Biochemist: The target is a DUF6894 domain-containing protein from Bradyrhizobium: MPRYFFDLLEGDILAVDEEGLELSSLRAVQAGAAKSLADMARDAVHSFPPATGQHNMAIEVRDVCGPLMQVKFSFEVERLRA

The starting antibody Fv, numbered sequentially along each chain, is: VH: QVQLQESGPGLVKPSETLSLTCTVSGGSSSSRSRIWGWIRQPPGKGLEWIGSIYSSGRTDYNPSLKSRVTISVDTSKNQFSLKMNSMTAADTAVYYCARVELIRTSYTGNRYSEFFDYWGQGTLVTVSS VL: QSALTQPPSVSGAPGQRVAISCTGSSANIGAGNYVHWYQQLPRTAPKLLIYGNKRRHSGVPDRFSGSQSGTSASLVITGLQPEDEADYFCQSYDDSLKAVVFGTGTKVTVL

This is the structural model for those sequences.
Amino acid sequence: MPRYFFDLLEGDILAVDEEGLELSSLRAVQAGAAKSLADMARDAVHSFPPATGQHNMAIEVRDVCGPLMQVKFSFEVERLRA
Amino acid sequence: QVQLQESGPGLVKPSETLSLTCTVSGGSSSSRSRIWGWIRQPPGKGLEWIGSIYSSGRTDYNPSLKSRVTISVDTSKNQFSLKMNSMTAADTAVYYCARVELIRTSYTGNRYSEFFDYWGQGTLVTVSS
Amino acid sequence: QSALTQPPSVSGAPGQRVAISCTGSSANIGAGNYVHWYQQLPRTAPKLLIYGNKRRHSGVPDRFSGSQSGTSASLVITGLQPEDEADYFCQSYDDSLKAVVFGTGTKVTVL
Repeated sequence: MPRYFFDLLEGDILAVDEEGLELSSLRAVQAGAAKSLADMARDAVHSFPPATGQHNMAIEVRDVCGPLMQVKFSFEVERLRA
Repeated sequence: QVQLQESGPGLVKPSETLSLTCTVSGGSSSSRSRIWGWIRQPPGKGLEWIGSIYSSGRTDYNPSLKSRVTISVDTSKNQFSLKMNSMTAADTAVYYCARVELIRTSYTGNRYSEFFDYWGQGTLVTVSS
Repeated sequence: QSALTQPPSVSGAPGQRVAISCTGSSANIGAGNYVHWYQQLPRTAPKLLIYGNKRRHSGVPDRFSGSQSGTSASLVITGLQPEDEADYFCQSYDDSLKAVVFGTGTKVTVL
């Protein structure tokens, strides 16, 4: 089975996955990346600064040939009153 | 290849504020310069993490030092800085700046570990009493 | 008290194997926090050897290896060479102190 690596990208954060996971289909790869990102986004919501702005997170999936896909999450708070 | 260089005064009087700057150069590699750290080492002793800063300005400080430490970044100058108030003789140490890298524990986990893959040469700061 | 304890010194003859322990607790290594290792030659900055418990940094010879079990970690140097004489520090994160923590340091002497 091919091995895939799931790196986290968040602003200036790059957290490298050195272990990886063997998966048998690209659908499983995409689902794994999406789940990983959803879990991290859920946890990160409690740590967002009180100021408004945009928060971007992504999982970049790599295989032995290099980057394969990115699964992205964007969260934005716009205050309509000062 | 990333290079880091500390600069600032080597002598500080007790109760005064230490101010150090780290200049980052090189680094055209695939690494996306992100997190920078300060670590100190009293002469003949071990290493103590002071704090880390992201290019965004987010900071993490050692709670034992947090009340008197400020770390800042100037991305336009490829520099980051350390200020430490109320210096005492116990603060005499070699001060290092370093690049912080992160490693994931698993693709499904939300846990990361900081490590320091490149260090400056260090600068000795003596607090004269 | 240091969160990570190392023996003050270890020694070995050229070609021999030495091991350096890094003893932590349930608040750091035992919490699943990774261990990283640094070499510090005399009058120089620390240099990364091992990250993520067992991963060698670029350019580090394969005679350096790391492992972790329970609340402790170990750095092993096989085929000890004179240039390996240095101080070695482990590093992790302590959940109780909410801080990056370094070990007490170990001087390796090559006989």

Structural biologist: All the structures and outcomes here come from a prediction model, with no measurement of binding behind them.

Biochemist: The first step is H:R104I. What does that arginine touch?

Structural biologist: From CDR-H3, it lies against the target's Ala15, Val16 and Asp17, hydrogen-bonds to Ser36 and the Phe6 backbone, and pairs its own backbone with that of Val16. Isoleucine scores below the starting design, and the model cannot place the antibody reliably. A short hydrocarbon probably cannot replace arginine's reach and hydrogen bonding.

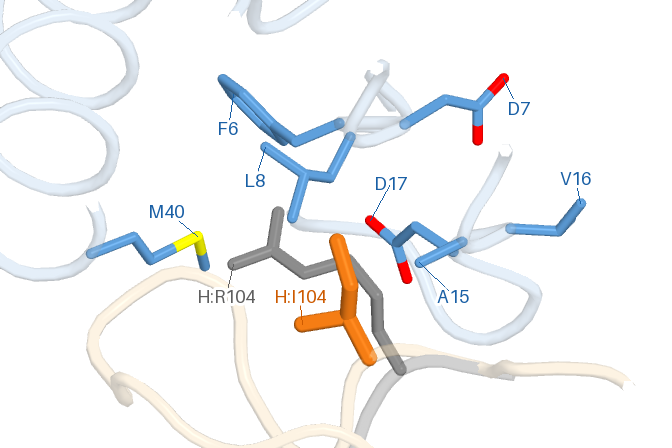
H:R104I beside target Phe6, Ala15, Val16 and Asp17, with the old side chain gray, the new one orange and target residues blue. Each close-up shows one of several predicted models, with close polar atoms joined by dashes; the text counts only contacts that most of the models share.

Biochemist: What about H:G109W, further along that loop?

Structural biologist: The glycine only grazes target Met40. This variant also scores below the start, with an uncertain pose. Tryptophan may be too bulky here, or the loop may need more flexibility.

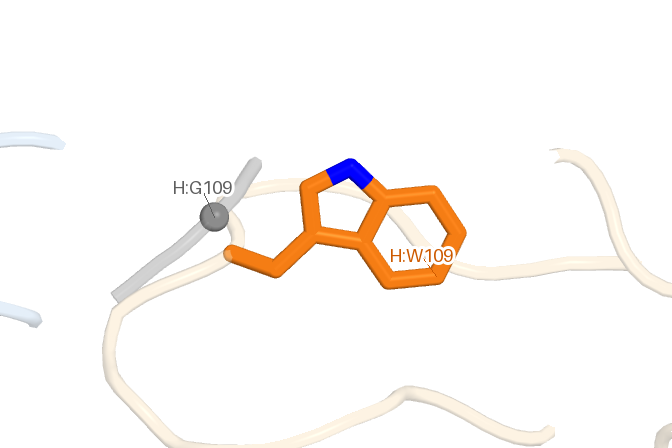
H:G109W, with no target residue near enough to be drawn.

Biochemist: And H:R104P?

Structural biologist: It replaces the arginine whose backbone pairs with target Val16. Proline scores below it, leaving no dependable pose. Besides lacking the long polar side chain, proline has no backbone NH, which could disturb that pairing.

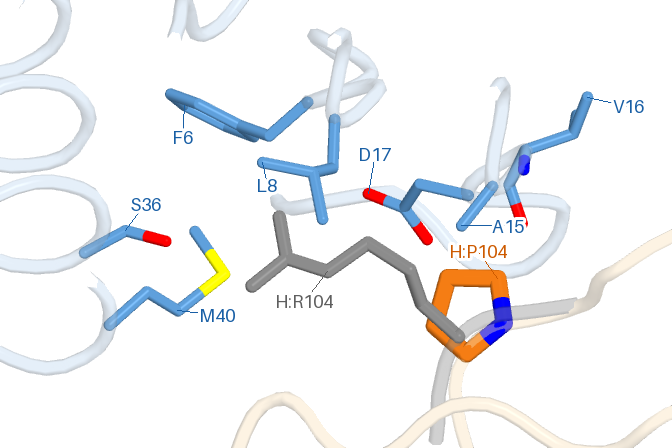
H:R104P laid onto the earlier design's pose, near target Phe6, Val16 and Ser36.

Biochemist: How does H:S33T/H:L102Q fare?

Structural biologist: H:Ser33 in CDR-H1 brushes target Asp12. H:Leu102 in CDR-H3 rests on target Ile13 and Ala15 and shares backbone hydrogen bonding with Val16. The pair scores below the start, and its placement is doubtful. Polar glutamine may suit that greasy patch poorly, though either change could be responsible.

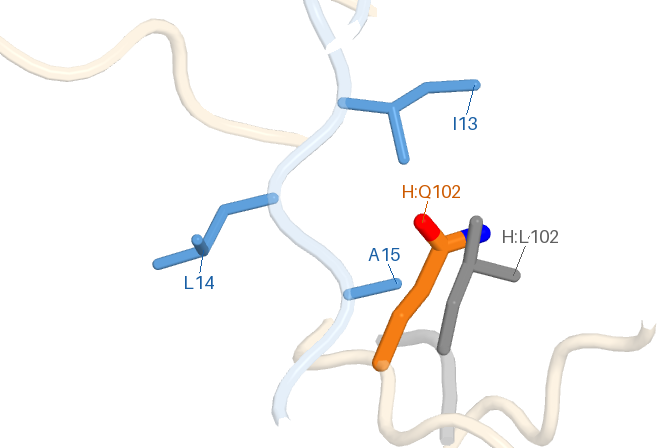
H:L102Q next to target Ile13, Leu14 and Ala15.

Biochemist: What does a large aromatic do, with H:R104W?

Structural biologist: In place of the arginine reaching to target Phe6 and Ser36, tryptophan scores below the start. No convincing complex emerges. Size alone seems insufficient, perhaps because rigid rings cannot follow arginine's path to its partners.

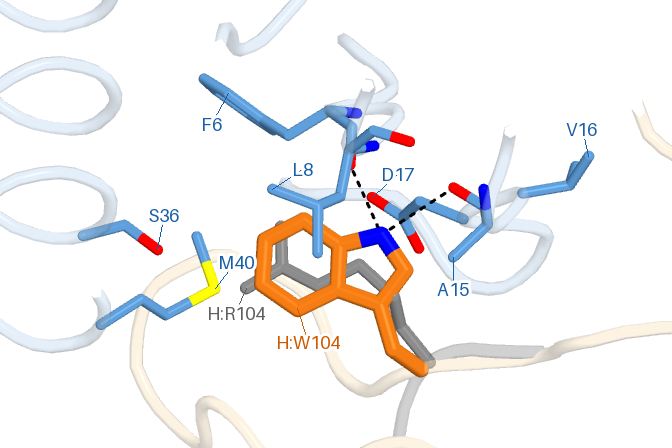
H:R104W among target Phe6, Ala15, Val16 and Ser36.

Biochemist: Next is H:R104S/H:Y107F. What does the tyrosine contribute?

Structural biologist: While the arginine lies along the target's strand at Ala15 and Val16, H:Tyr107 meets target Phe6, Leu21 and Gly32, and its backbone bonds to Ser36. The variant scores below the start, without a trustworthy pose. Serine's short reach could explain that, so the tyrosine's lost hydroxyl cannot be judged separately.

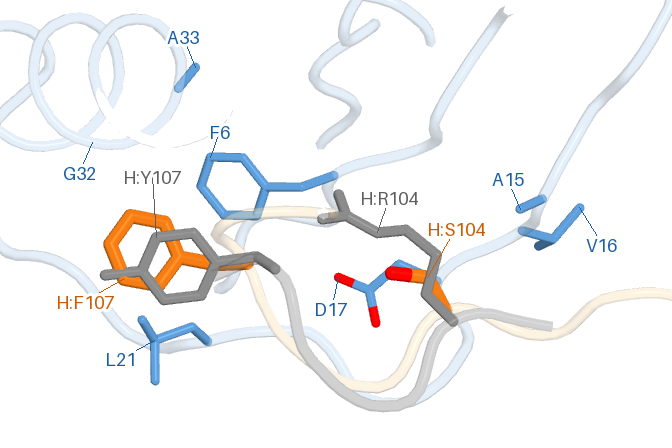
H:R104S/H:Y107F near target Phe6, Val16, Asp17 and Leu21.

Biochemist: And in H:R58L/H:Y107F?

Structural biologist: H:Arg58 in CDR-H2 just skims target Ile13, and the tyrosine sits against Phe6 and Leu21. Again the design scores below the start and the docking is unclear. The hydroxyl may matter, but phenylalanine is never tested alone.

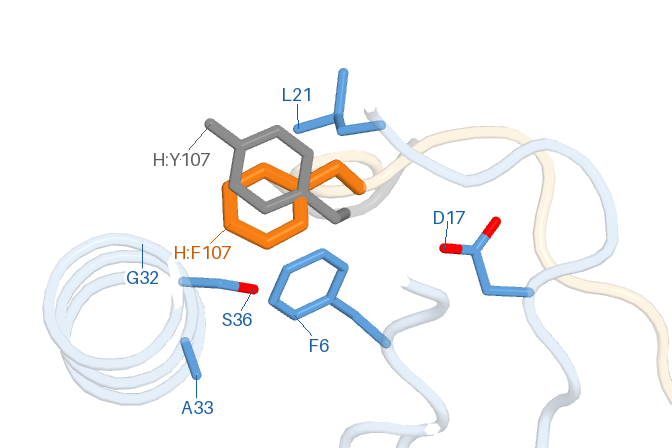
H:Y107F beside target Phe6, Asp17, Leu21 and Ser36.

Biochemist: What happens with H:S33R/H:N110Q?

Structural biologist: The serine is marginal to target Asp12, whereas H:Asn110 in CDR-H3 contacts the target helix at Met40 and Asp43, hydrogen-bonding to the latter. This pair scores below the start, so neither is kept. The pose is too uncertain to say whether arginine crowds the interface or the longer amide misses its partner.

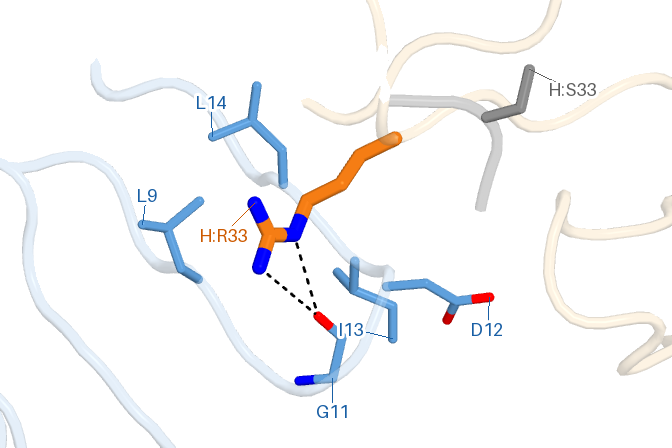
H:S33R near target Asp12, Ile13 and Leu14.

Biochemist: How about H:N110H/L:R55H?

Structural biologist: Alongside that helix-facing asparagine, it changes L:Arg55 in CDR-L2, which leans on target Glu18 and bonds to its backbone. The variant scores above the start and becomes the working design. H:His110 hydrogen-bonds to target Glu10 and touches Ala44, while L:His55 stays against Glu18 without the hydrogen bond. H:Tyr107 gains contact with target Asp17, bonding to it and to the Gly20 backbone. A histidine ring can donate a hydrogen bond to a carboxylate while covering nonpolar surface, which may help, but the credit belongs to the pair.

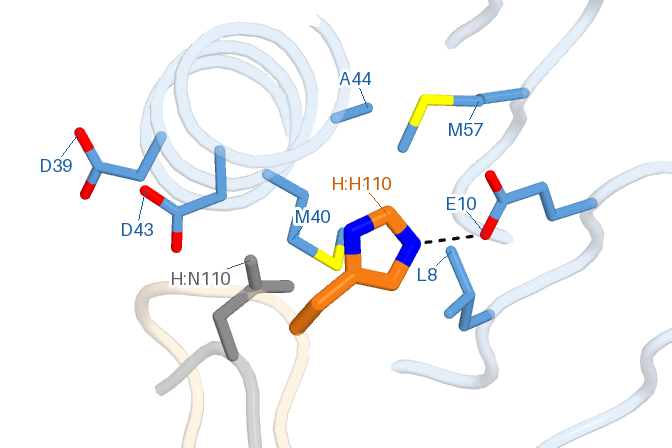
H:N110H among target Glu10, Met40, Asp43 and Ala44.

Biochemist: From there, what does H:H110L/H:Y112K do?

Structural biologist: It replaces the histidine bonded to target Glu10 and the CDR-H3 tyrosine covering target Leu8 and Ala15. The result scores far below the working design, with no credible pose. Leucine cannot make that bond, and lysine brings charge to a nonpolar patch, so both are plausible causes.

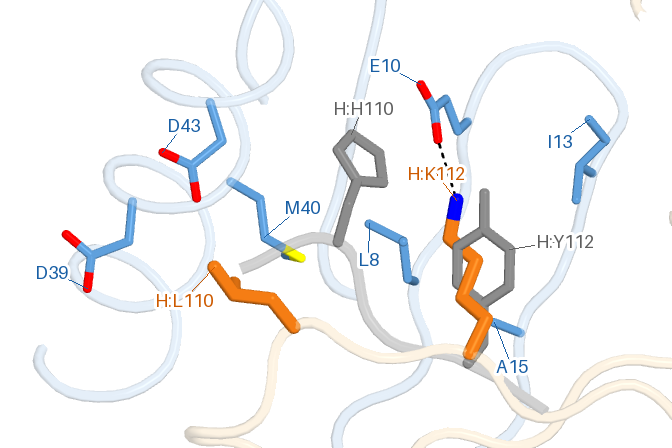
H:H110L/H:Y112K near target Leu8, Glu10, Ala15 and Asp43.

Biochemist: And H:L102W/L:H55V?

Structural biologist: The leucine sits on target Ile13 and Ala15, and the histidine against Glu18. Together the changes score well below the working design, and the model is unsure where the antibody goes. Tryptophan might overfill the space beside the strand, although valine next to an acid could also contribute.

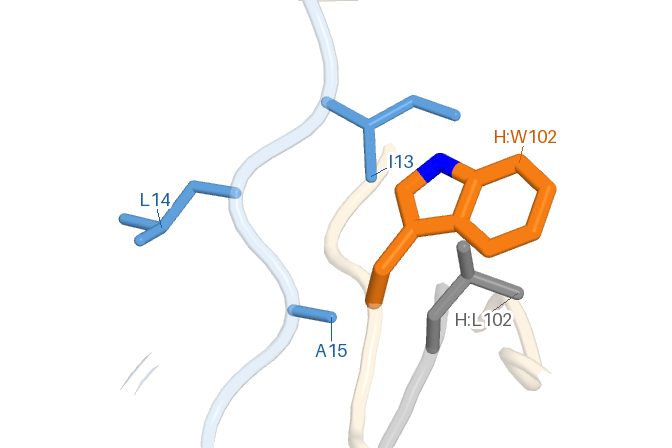
H:L102W against target Ile13, Leu14 and Ala15.

Biochemist: What does H:R104P do in this background?

Structural biologist: The arginine has its original contacts and now touches target Asp7 too. Proline scores far below the working design, again without a settled pose. The histidines evidently cannot make up for the lost arginine.

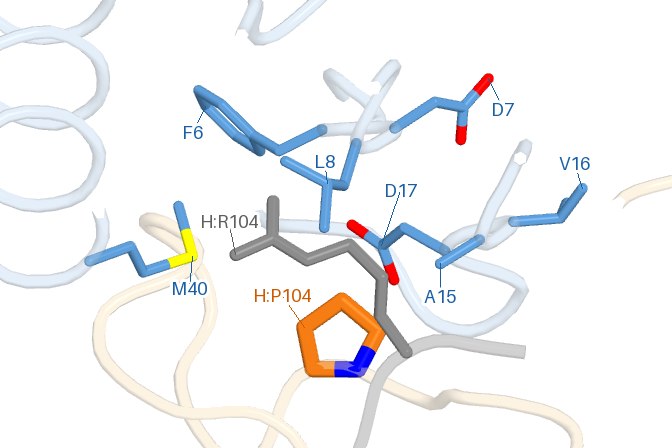
H:R104P near target Phe6, Asp7, Val16 and Asp17.

Biochemist: What about H:L102I/L:Y34E?

Structural biologist: The leucine covers target Ile13 and Ala15, while L:Tyr34 in CDR-L1 lightly touches target Glu19. This scores far below the working design, and no pose is reliable. Isoleucine branches closer to the backbone and may fit differently, or the new glutamate may be repelled by the target's acidic loop.

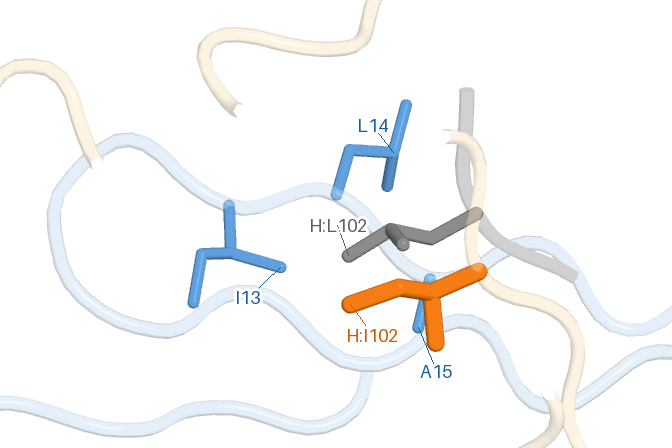
H:L102I beside target Ile13, Leu14 and Ala15.

Biochemist: Then comes H:G109S. Where is the glycine now?

Structural biologist: It skims target Asp39, Met40 and Asp43. Serine scores above the working design and is carried forward. It only grazes Met40 and Asp43, so contacts do not explain the gain. A small side chain may steady the loop where tryptophan is too large.

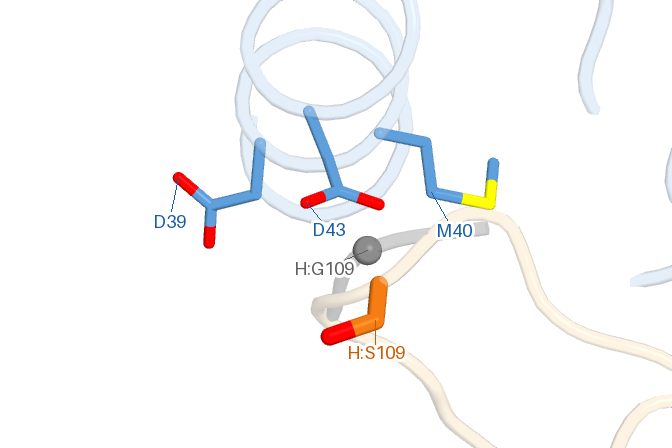
H:G109S facing target Asp39, Met40 and Asp43.

Biochemist: How does H:Y112Q do on its own?

Structural biologist: The tyrosine spans target Leu8 and Ala15. With glutamine, the design scores far below the working one. It retains Ala15 but loses Leu8, while H:Arg104 loses target Met40 and H:Tyr107 loses Asp17. The ring probably both covers the nonpolar patch and supports the rest of the loop.

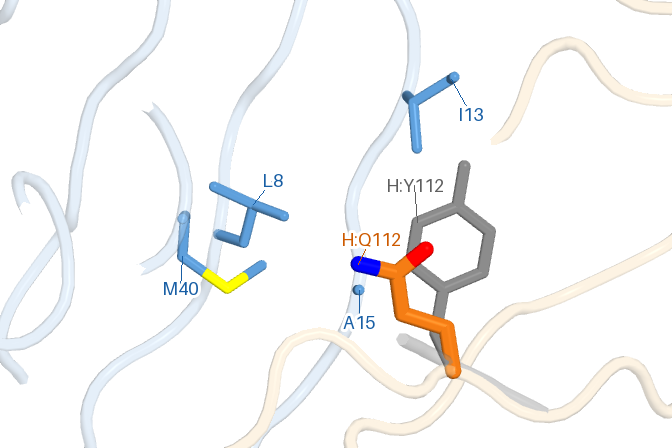
H:Y112Q near target Leu8, Ile13, Ala15 and Met40.

Biochemist: And H:I103T?

Structural biologist: This CDR-H3 isoleucine rests against target Glu18. Threonine scores a long way below the working design. It gains a hydrogen bond to the target's Val16 backbone but gives up Glu18, and neighbouring H:Arg104 loses packing against Asp7, Val16 and Met40. The new bond apparently cannot repay the looser fit.

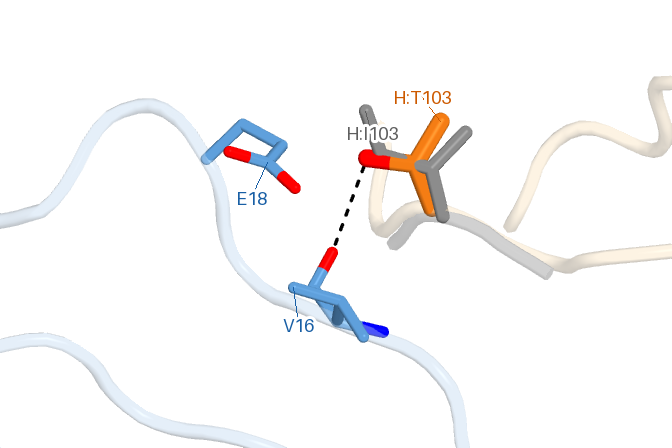
H:I103T beside target Val16 and Glu18.

Biochemist: What about H:R104L?

Structural biologist: Here the arginine keeps its hydrogen bonds and lies against target Asp7, Leu8, Ala15, Val16, Asp17 and Met40. Leucine scores far below the working design and cannot be docked with confidence. As with the other replacements, the likely problem is losing a long, flexible side chain with a polar tip.

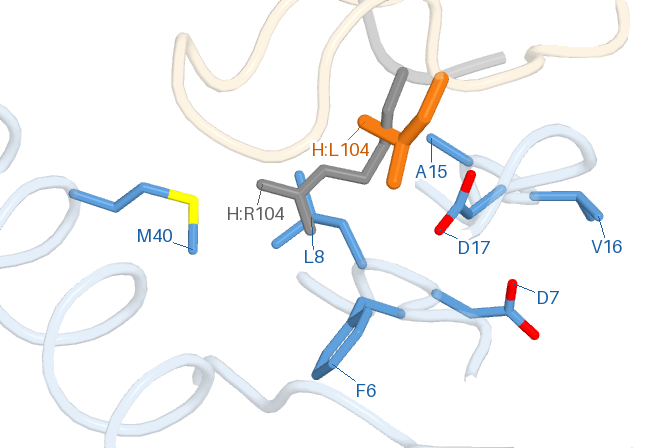
H:R104L among target Phe6, Leu8, Val16, Asp17 and Met40.

Biochemist: How does H:T105I/H:T108S turn out?

Structural biologist: Both are in CDR-H3, where H:Thr105 has no persistent target contact and H:Thr108 brushes target Asp39 and Met40. The pair scores above the working design and replaces it. H:Ile105 still makes no lasting contact, but H:Ser108 settles against Asp39. H:His110 gains target Met40, while H:Arg104 loses packing against Asp7, Asp17 and Met40. The smaller serine may let the loop sit closer to the helix, though isoleucine could also be reshaping it.

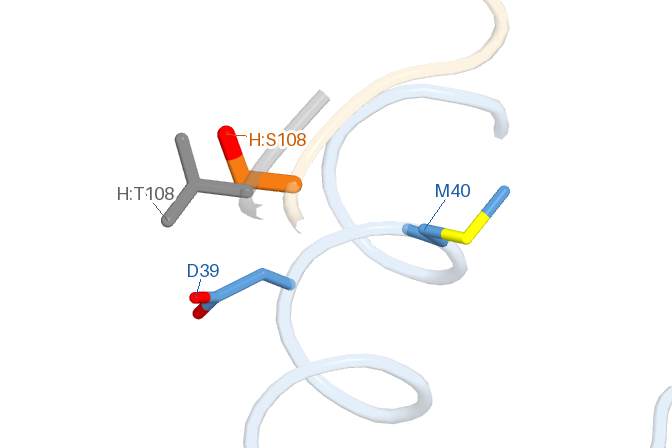
H:T108S next to target Asp39 and Met40.

Biochemist: Which design is best overall?

Structural biologist: That one, carrying H:T105I/H:T108S/H:G109S/H:N110H/L:R55H. It scores far above the start, and its predicted interface is confident. Its sequence is: VH: QVQLQESGPGLVKPSETLSLTCTVSGGSSSSRSRIWGWIRQPPGKGLEWIGSIYSSGRTDYNPSLKSRVTISVDTSKNQFSLKMNSMTAADTAVYYCARVELIRISYSSHRYSEFFDYWGQGTLVTVSS VL: QSALTQPPSVSGAPGQRVAISCTGSSANIGAGNYVHWYQQLPRTAPKLLIYGNKHRHSGVPDRFSGSQSGTSASLVITGLQPEDEADYFCQSYDDSLKAVVFGTGTKVTVL

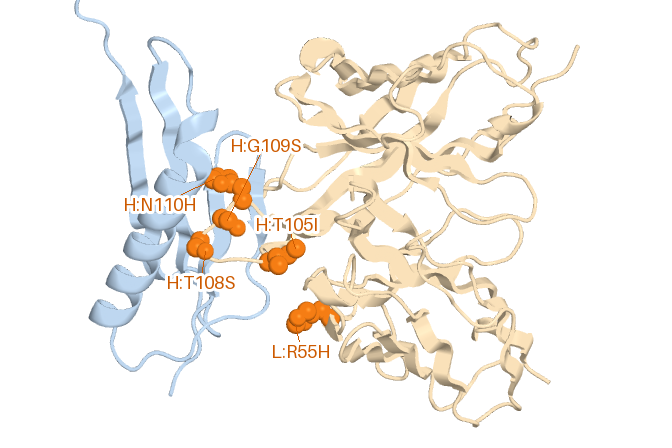
The whole final complex, with the target pale blue, the binder pale orange and side chains that differ from the start as orange spheres.

Biochemist: So what does this target want from a binder?

Structural biologist: The predictions favor a CDR-H3 that pairs its backbone with target Val16 and reaches across to the helix. H:Arg104 is central, bonding to target Ser36 and the Phe6 backbone, and every replacement tried scores below it. Around it they favor hydrophobic or aromatic side chains: H:Leu102 on target Ile13 and Ala15, H:Ile103 against Glu18, and H:Tyr112 over Leu8 and Ala15. H:Tyr107 covers target Phe6 and Leu21 while bonding to Asp17. The evidence for H:Leu102 and H:Tyr107 is less direct, since they only change in pairs.

Toward the helix, the preference is for small polar residues, H:Ser108 and H:Ser109, followed by H:His110, which in the final model bonds to target Glu10 and Asp43. At the edges, H:Tyr54, H:Ser55 and H:Ser56 hold target Asp12, H:Arg32 meets Leu14, and L:Tyr51 and L:His55 flank Glu18, though none of these is tested alone.

The predictions argue against replacing H:Arg104, putting great bulk at H:109, or trading the packing at H:103 and H:112 for smaller polar side chains, even when that adds a hydrogen bond.